# Designing a minibinder against a bacterial mRNA interferase

The target is a bacterial mRNA interferase.

Target sequence: MNRGDVYWVNLDPTTGSEINKLRPCVLVGATPINQARRTVVVVPLSTSATARPPITISVSCLGKQVTAVCDQIRTVDKSRLKNVAGSLSDKDLNALDDGLRQILCL

Starting binder: SSPFFPFPFFKNPRYRKFWRQYLKNIRKIMRILLKYQKLAKANGNGKPTEKQLQELLQELDEADEFQQLFQQLMQALASGGDEEEIERMMRRAS

Modelled complex:
């Protein structure tokens, strides 16, 4: 579970598994933090949203341009992470970090 | 948009204080994650010292406990939970 990895994540708040409610999400925490904790911090990706930086950032993943939805950043339990879907480039991760700094006033 | 995102809280001014505290907690978490990146760059070998890492993990544990309380509250609100229980959880979160 590396920073910049993209996983299919069950974001459903119920405890039951719903097979078709997976969303691609990027991990924003560093690998040692992800390994040491029960939870990870994720930013969901959208295939239909239009990028409007800094709130939504265009990134390359899933064989195309998709949109990182920074204002939906959240903590999720690792048990909700299913299969790896891909990873972001360092350039796209830096753009995501800059967007997150702006919307979170950091 | 995700059903897990707190859309009902955005539209209901009754829960605005709770939403502000949730965002404050997410800011704290993200600040800690970004501090990892700063320390890794500063140390020259690309990673924090073991002591620095343990301090960051401890801060994240404290923030994660608060985040779990918010997740429980969001589940209760989404499922139409008892208003008295929701109010107790909101007081505990503040």
């Amino acid at each position: 579970m590396n920073r910049g990895d993209v996983y299919w994540v069950n974001l459903d708040p119920t405890t039951g598994s719903e097979i078709n409610k997976l969303r691609p999400c990027v991990l924003v925490g560093a690998t040692p933090i992800n390994q040491a904790r029960r939870t990870v911090v994720v930013v969901p990706l959208s295939t239909s949203a239009t990028a409007r930086p800094p709130i939504t950032i265009s990134v390359s993943c899933l064989g195309k341009q998709v949109t990182a939805v920074c204002d939906q950043i959240r903590t999720v339990d690792k048990s909700r992470l299913k299969n790896v879907a891909g990873s972001l480039s360092d350039k796209d991760l830096n753009a995501l970090d800059d967007g997150l700094r702006q919307i979170l006033c950091l | 948009s995700s059903p897990f995102f707190p859309f009902p809280f955005f539209k209901n001014p009754r829960y605005r204080k709770f939403w502000r505290q949730y965002l404050k907690n997410i800011r704290k978490i993200m600040r800690i994650l970004l501090k990892y990146q700063k320390l890794a760059k500063a140390n020259g070998n690309g990673k924090p010292t073991e002591k620095q890492l343990q301090e960051l993990l401890q801060e994240l544990d404290e923030a994660d406990e608060f985040q779990q309380l918010f997740q429980q509250l969001m589940q209760a609100l989404a499922s139409g939970g008892d208003e008295e229980e929701i109010e107790r959880m909101m007081r505990r979160a503040s």

All structures and outcomes here are computed predictions of the interface, not measurements.

## 1. Positions 2, 36 and 53

Problem: The starting binder is our reference. Are the edits serine 2 to aspartate, tyrosine 36 to phenylalanine and leucine 53 to glutamate likely to hurt its interaction with the target?

Solution: Yes, the predicted damage is severe, and no reliable pose emerges. In the reference, binder Tyr36 and Leu53 both rest against target Pro32, a nonpolar surface that may suit glutamate poorly.

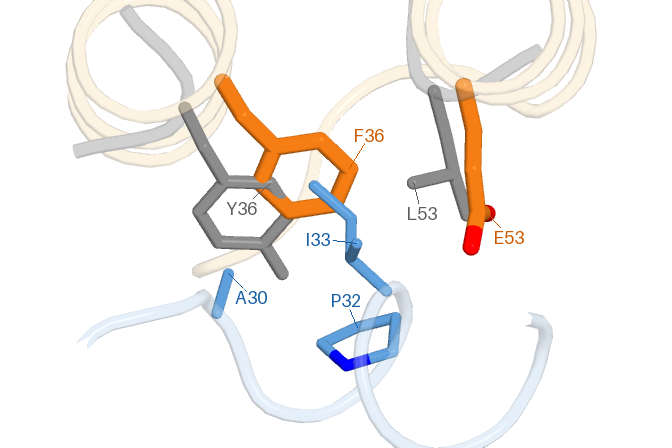
Tyrosine 36 to phenylalanine and leucine 53 to glutamate near target Ala30, Pro32 and Ile33, with old side chains gray, new ones orange and target residues blue. In every panel, a dashed line is a polar contact in that particular model; the text follows the consensus of the predictions, so the two can differ.

## 2. Positions 2, 29 and 64

Problem: If we swap serine 2, isoleucine 29 and aspartate 64 to tyrosine, does the binder hold on differently?

Solution: Yes, its predicted hold is far weaker, with no trustworthy placement. Binder Ser2 and Ile29 only graze the target in the reference, but Asp64 pairs with target Arg37 and hydrogen-bonds to Thr39. Lost charge or added bulk could be responsible.

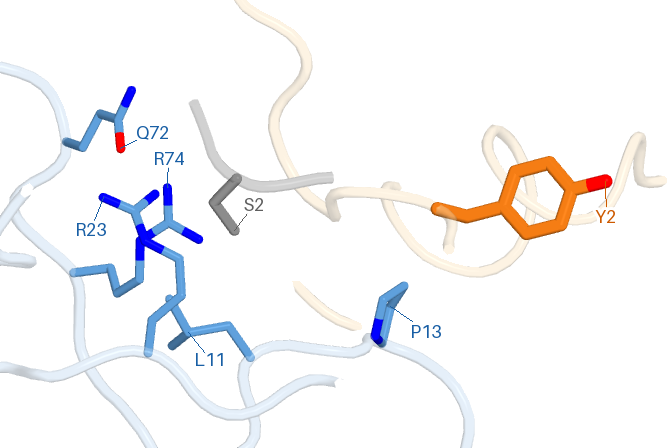
Serine 2 to tyrosine, overlaid on the reference pose, near target Arg23, Gln72 and Arg74.

## 3. Positions 34 and 37

Problem: After leucine 34 to alanine and glutamine 37 to alanine, does binding go down?

Solution: Yes, predicted binding falls. In the binder's second helix, Leu34 leans on target Arg101 and Gln37 on target Arg3. The alanines keep neither contact, probably being too short.

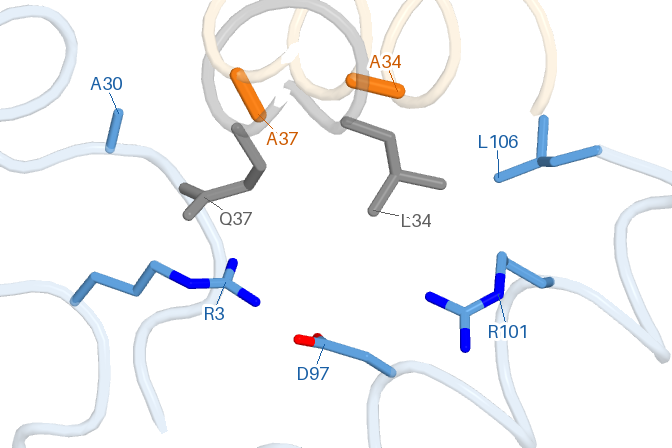
Leucine 34 and glutamine 37 to alanine, near target Arg3 and Arg101.

## 4. Positions 4 and 61

Problem: Are phenylalanine 4 to tyrosine and aspartate 61 to glycine likely to hurt?

Solution: No, the modelled interaction stays about the same, and the reference stands. Binder Tyr4 keeps target Leu11 and Asp12 but leaves Pro13 and Arg74. Gly61 gives up the salt bridge to target Arg37, suggesting that this bridge is dispensable here.

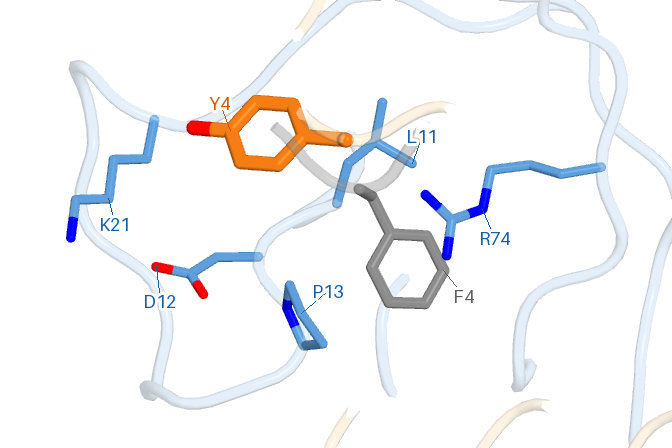
Phenylalanine 4 to tyrosine, near target Leu11, Asp12, Pro13 and Arg74.

## 5. Positions 64 and 75

Problem: With aspartate 64 to glutamine and glutamine 75 to methionine, does the hold change?

Solution: Yes, it is predicted to loosen. Binder Gln64 hydrogen-bonds to target Arg37 and Thr39 but lacks the charge for a salt bridge. Met75 still touches target Pro13 but loses the hydrogen bond to its backbone. Either loss could matter.

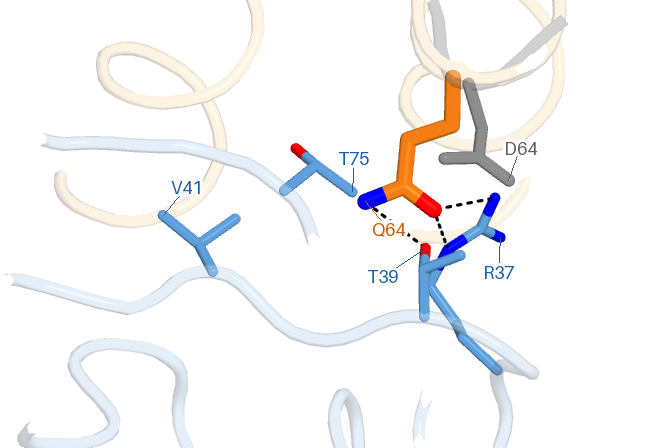
Aspartate 64 to glutamine, near target Arg37 and Thr39.

## 6. Positions 26, 36 and 61

Problem: Does binding drop after isoleucine 26 to methionine, tyrosine 36 to methionine and aspartate 61 to glutamate?

Solution: Yes, computed binding drops. Binder Met26 trades target Leu104 for Ile73 and Arg74, Met36 loses target Pro32, and Glu61 fails to keep the bridge to target Arg37. We cannot separate these effects.

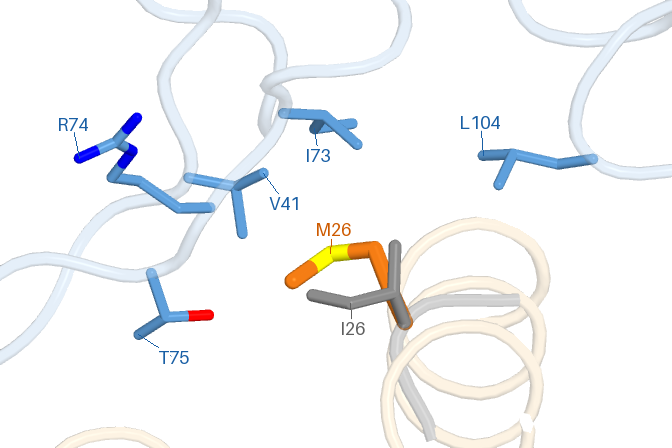
Isoleucine 26 to methionine, near target Ile73, Arg74 and Leu104.

## 7. Positions 4, 27, 31 and 60

Problem: Should we expect harm from phenylalanine 4 to tyrosine, arginine 27 to phenylalanine, arginine 31 to tyrosine and leucine 60 to glutamine?

Solution: Yes, a large predicted loss, with no dependable pose. Binder Tyr4 is tolerated in mutant 4, so suspicion falls on the others. The reference's arginines lie against target Leu106, and its Leu60 against target Ile33 and Arg37.

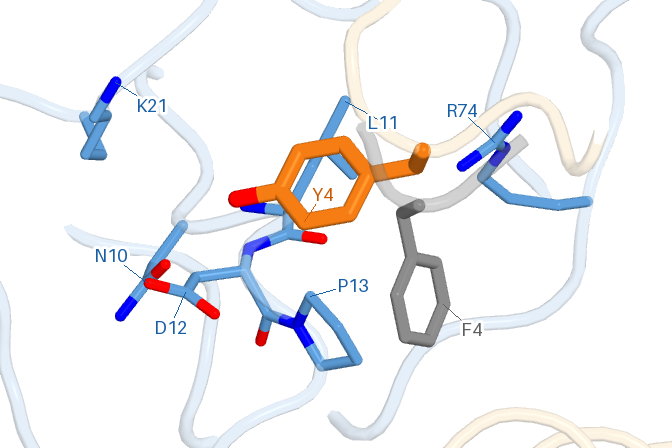
Phenylalanine 4 to tyrosine, overlaid on the reference pose, near target Leu11, Asp12 and Arg74.

## 8. Positions 4, 34 and 67

Problem: Do phenylalanine 4 to isoleucine, leucine 34 to alanine and glutamine 67 to serine alter the hold?

Solution: Yes, the modelled hold weakens. Binder Ile4 keeps target Leu11 and shifts toward Pro44 and Gln72. Ala34 again loses target Arg101, and Ser67 hardly reaches target Thr75, so shortening these helix side chains may be the cost.

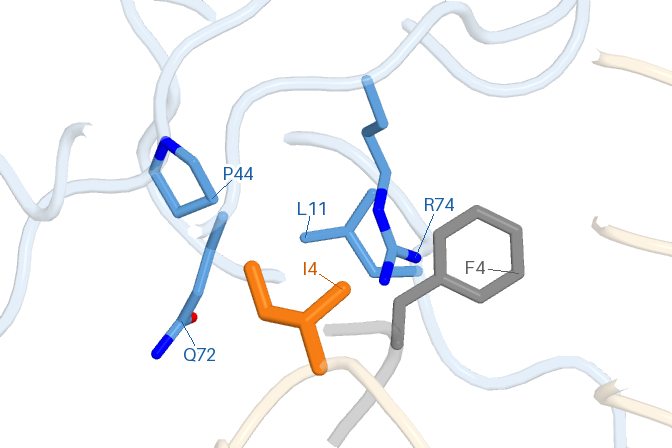
Phenylalanine 4 to isoleucine, with the old binder overlaid on the new pose, near target Leu11, Pro44 and Gln72.

## 9. Positions 5, 26, 33 and 67

Problem: Does binding decline with phenylalanine 5 to asparagine, isoleucine 26 to valine, leucine 33 to phenylalanine and glutamine 67 to arginine?

Solution: Yes, predicted binding declines steeply, and the pose is uncertain. In the reference, binder Leu33 nestles against target Val28, Gly29, Ile33 and Val41. Phenylalanine might crowd that site, though any of the edits could contribute.

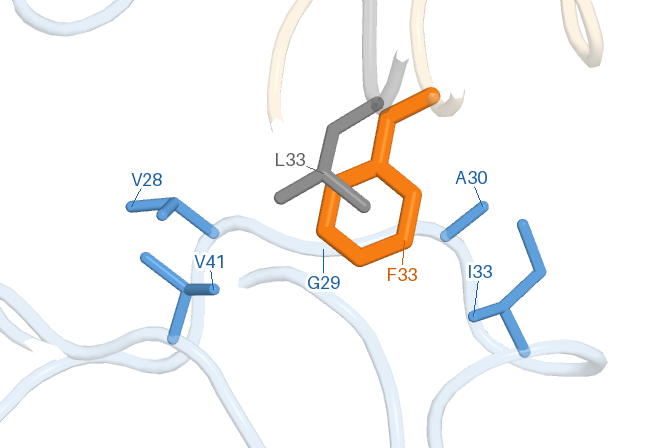
Leucine 33 to phenylalanine, near target Val28, Gly29, Ile33 and Val41.

## 10. Positions 33 and 60

Problem: Are leucine 33 to glutamine and leucine 60 to arginine likely to hurt?

Solution: No, the prediction is about level, so the reference stays. Binder Gln33 sheds nonpolar contacts but hydrogen-bonds to the backbone of target Ala30. Arg60 bonds to target Thr39, while binder Asp64 loses its salt bridge. Gains and losses may cancel.

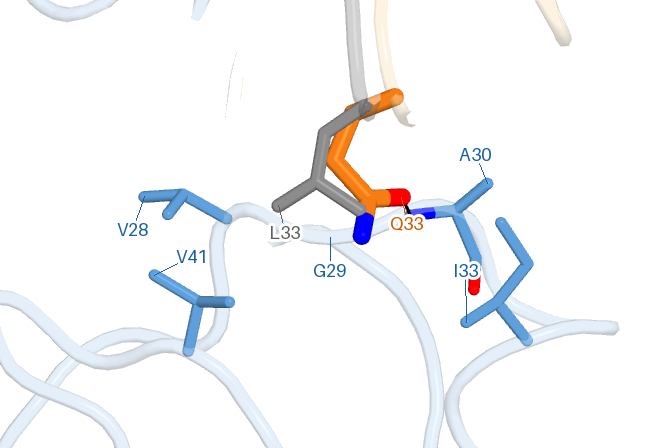
Leucine 33 to glutamine, near target Gly29, Ala30 and Ile33.

## 11. Positions 19, 33 and 72

Problem: If we swap in tryptophan 19 to histidine, leucine 33 to histidine and glutamine 72 to arginine, does the hold differ?

Solution: Yes, it is predicted to tighten, and this mutant becomes the reference. Binder His33 hydrogen-bonds to the backbone of target Ala30 while still packing against Gly29 and Ile33. That combination plausibly helps, since binder His19 and Arg72 make no lasting contact in this model.

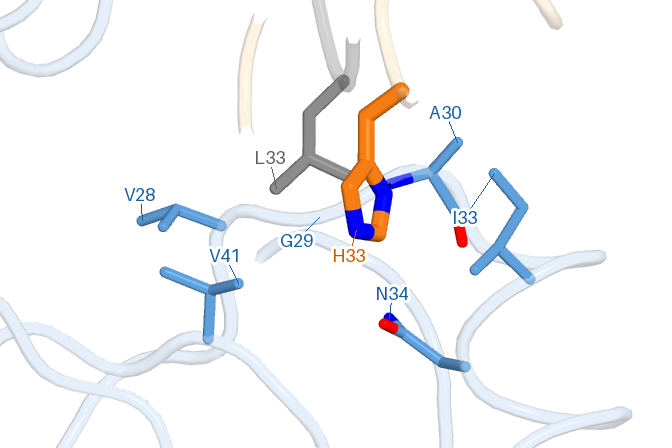
Leucine 33 to histidine, near target Gly29, Ala30 and Ile33.

## 12. Positions 7, 19 and 60

Problem: After phenylalanine 7 to leucine, histidine 19 to leucine and leucine 60 to methionine, does binding go down?

Solution: Yes, modelled binding goes down. Binder Leu7 loses target Gln72, Leu19 stays out of contact, and Met60 keeps target Arg37. Binder Arg31 and Gln68 also lose hydrogen bonds to the target backbone, so the cost may be indirect.

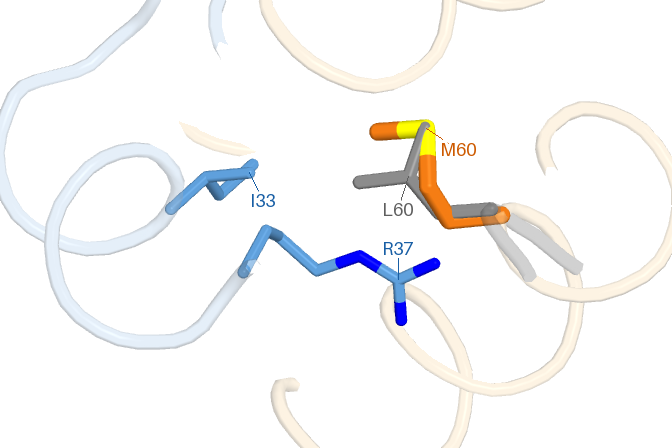
Leucine 60 to methionine, near target Ile33 and Arg37.

## 13. Positions 2 and 26

Problem: Are serine 2 to asparagine and isoleucine 26 to methionine likely to do harm?

Solution: No, they are predicted to help, giving a new reference. Binder Asn2 gains a hydrogen bond to target Gln72. The flexible Met26 keeps target Ile73 and Arg74 and exchanges Leu104 for Thr75. Met26 also appears in the weaker mutant 6, so its accompanying edits seem to matter.

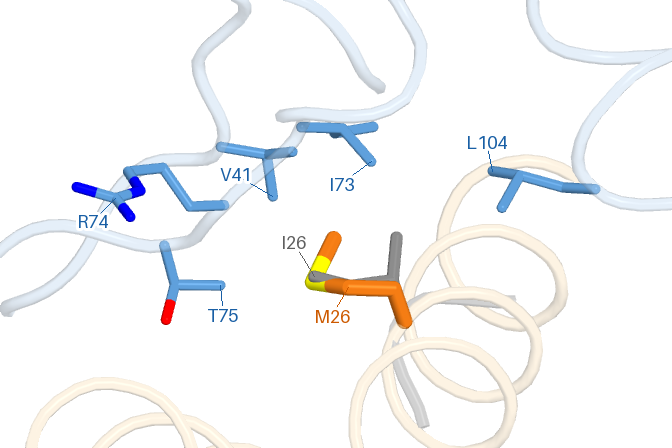
Isoleucine 26 to methionine, near target Ile73, Arg74, Thr75 and Leu104.

## 14. Positions 31, 36 and 68

Problem: Does the hold change with arginine 31 to valine, tyrosine 36 to isoleucine and glutamine 68 to histidine?

Solution: Not appreciably in the prediction, and we keep the reference. Binder Val31 loses the hydrogen bond to target Cys105's backbone, Ile36 leaves target Pro32, and His68 leaves target Thr75. Binder Arg27 takes over the Cys105 bond, perhaps compensating.

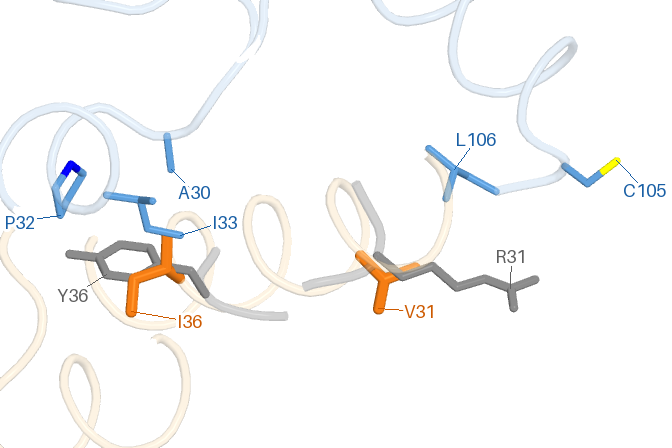
Tyrosine 36 to isoleucine and arginine 31 to valine, near target Pro32, Ile33, Cys105 and Leu106.

## 15. Positions 27, 61 and 75

Problem: Does binding fall after arginine 27 to tyrosine, aspartate 61 to tyrosine and glutamine 75 to arginine?

Solution: Yes, computed binding falls sharply. Binder Tyr27 spreads from target Leu104 onto Cys105 and Leu106, while binder Met30 and Arg31 lose contacts there, suggesting displacement. Tyr61 forfeits the bridge to target Arg37, and Arg75 still touches target Pro13.

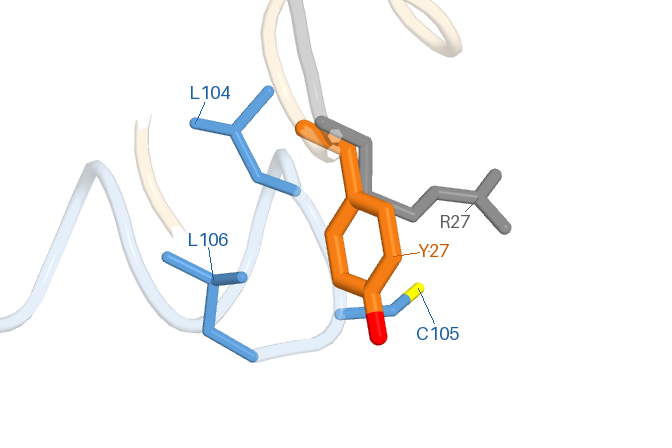
Arginine 27 to tyrosine, near target Leu104, Cys105 and Leu106.

## 16. Positions 5 and 80

Problem: Are phenylalanine 5 to tyrosine and glycine 80 to aspartate likely to hurt?

Solution: No, the predicted interaction barely moves, and the reference remains. Binder Tyr5 keeps target Gln72 and swaps Arg74 for Val69, apparently an even trade. Asp80 makes no lasting contact.

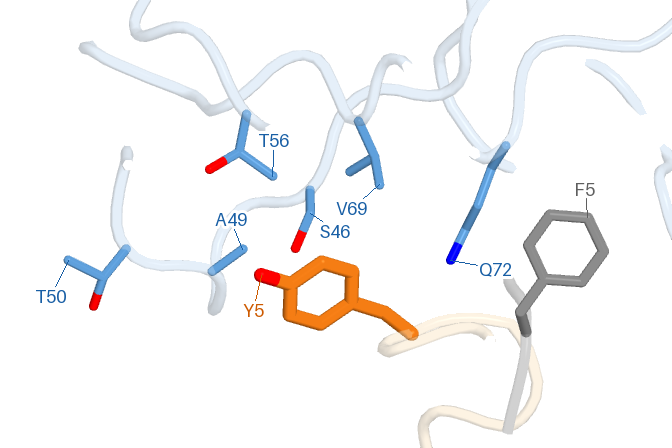
Phenylalanine 5 to tyrosine, with the old binder overlaid on the new pose, near target Val69 and Gln72.

## 17. Positions 3, 4 and 5

Problem: With proline 3 to glycine, phenylalanine 4 to isoleucine and phenylalanine 5 to tyrosine, does the binder hold differently?

Solution: Yes, the modelled hold improves, and this becomes the reference. Binder Ile4 keeps a smaller footprint, on target Pro44 and Gln72, while Tyr5 retains its packing and adds a hydrogen bond to target Arg74. Neither edit brings a gain in its earlier mutant, so Gly3 may free this loop to fit them.

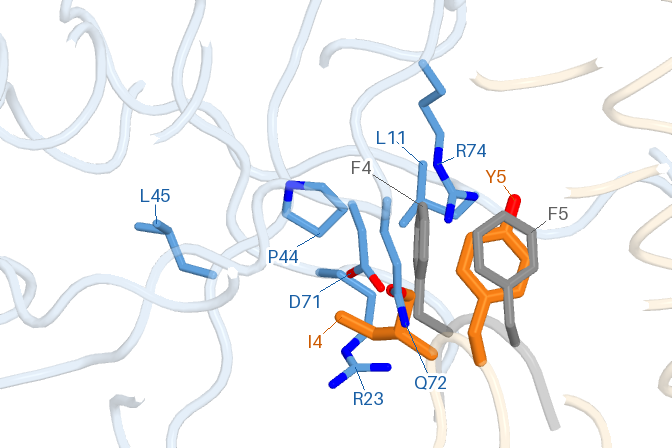
Phenylalanine 4 to isoleucine and phenylalanine 5 to tyrosine, near target Pro44, Gln72 and Arg74.

## 18. Positions 7, 8, 34 and 53

Problem: Does binding go down after phenylalanine 7 to arginine, proline 8 to serine, leucine 34 to glutamine and leucine 53 to phenylalanine?

Solution: No, predicted binding rises, and we adopt this mutant as the reference. Binder Arg7 forms a salt bridge with target Asp71, and the larger Phe53 covers target Pro32, Ile33 and Ala36; neither position held a steady contact just before. Both plausibly contribute. Gln34 keeps target Leu106, and Ser8 stays clear.

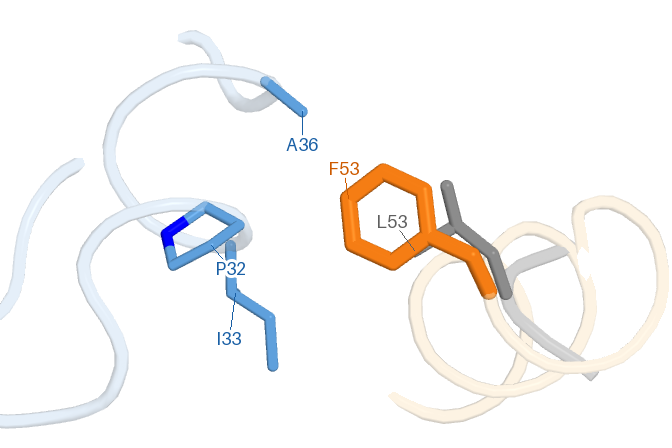
Leucine 53 to phenylalanine, near target Pro32, Ile33 and Ala36.

## 19. Positions 25, 41 and 68

Problem: Are asparagine 25 to histidine, lysine 41 to alanine and glutamine 68 to alanine likely to hurt?

Solution: Yes, the predicted interaction weakens. Only binder Gln68 had a steady contact, a hydrogen bond to target Thr75 that alanine cannot make. Mutant 14 loses that bond without penalty, however, so the contacts do not fully explain this result.

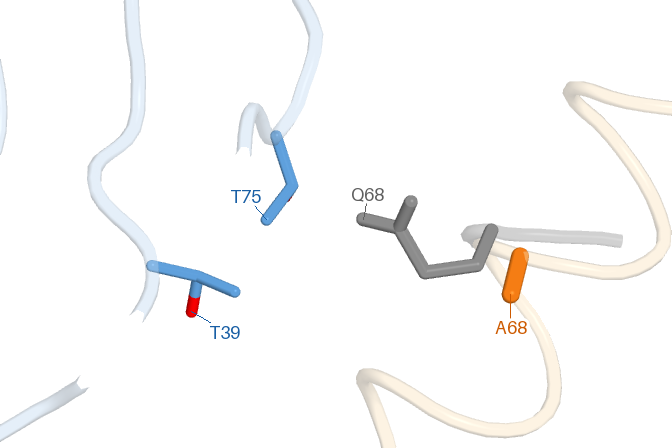
Glutamine 68 to alanine, near target Thr39 and Thr75.

## What this target wants

The best design is mutant 18, which also carries the edits of mutants 11, 13 and 17. It is predicted to bind far better than the start, with a confidently modelled interface.

Final binder: SNGIYPRSFFKNPRYRKFHRQYLKNMRKIMRIHQKYQKLAKANGNGKPTEKQFQELLQELDEADEFQQLFQRLMQALASGGDEEEIERMMRRAS

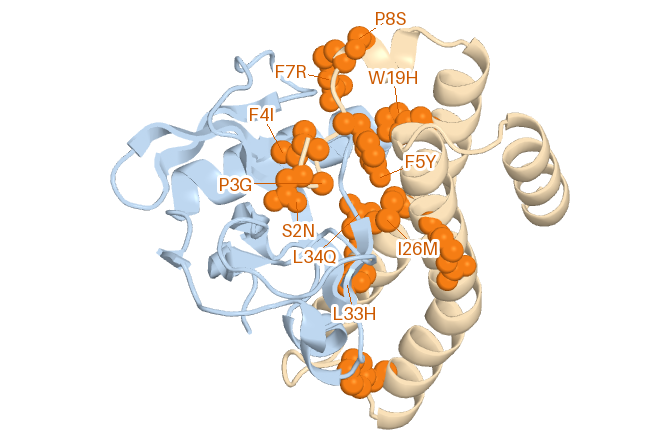
The final complex, with the target pale blue, the binder pale orange and side chains changed from the start as orange spheres.

Because the edits come in groups, these preferences are inferences. In the binder's second helix, the predictions favor flexible nonpolar side chains, Met26 and Met30, around target Ile73. They favor His33, which combines packing with a hydrogen bond to the backbone of target Ala30. Arg27, Arg31 and Gln34 supply long side chains that reach the target's tail, Leu104 to Leu106.

The target's nonpolar patch at Pro32, Ile33 and Ala36 is best covered, in these models, by binder Tyr36, Phe53, Leu57 and Leu60. Beside it, binder Asp61 and Asp64 complement target Arg37, although Asp61 appears replaceable by glycine. Binder Gln68 and Gln75 add hydrogen bonds to target Thr75 and Asp12.

At the binder's N-terminus, the predictions favor Asn2, Gly3, Ile4 and Tyr5 together, offering packing and backbone hydrogen bonds around target Arg23, Pro44, Gln72 and Arg74. A positive Arg7 then meets target Asp71.

The predictions argue for avoiding aromatic rings at binder positions 27, 61 and 64, alanine at 34, a negative charge at 53 and phenylalanine at 33, each seen only in mutants with weaker computed binding.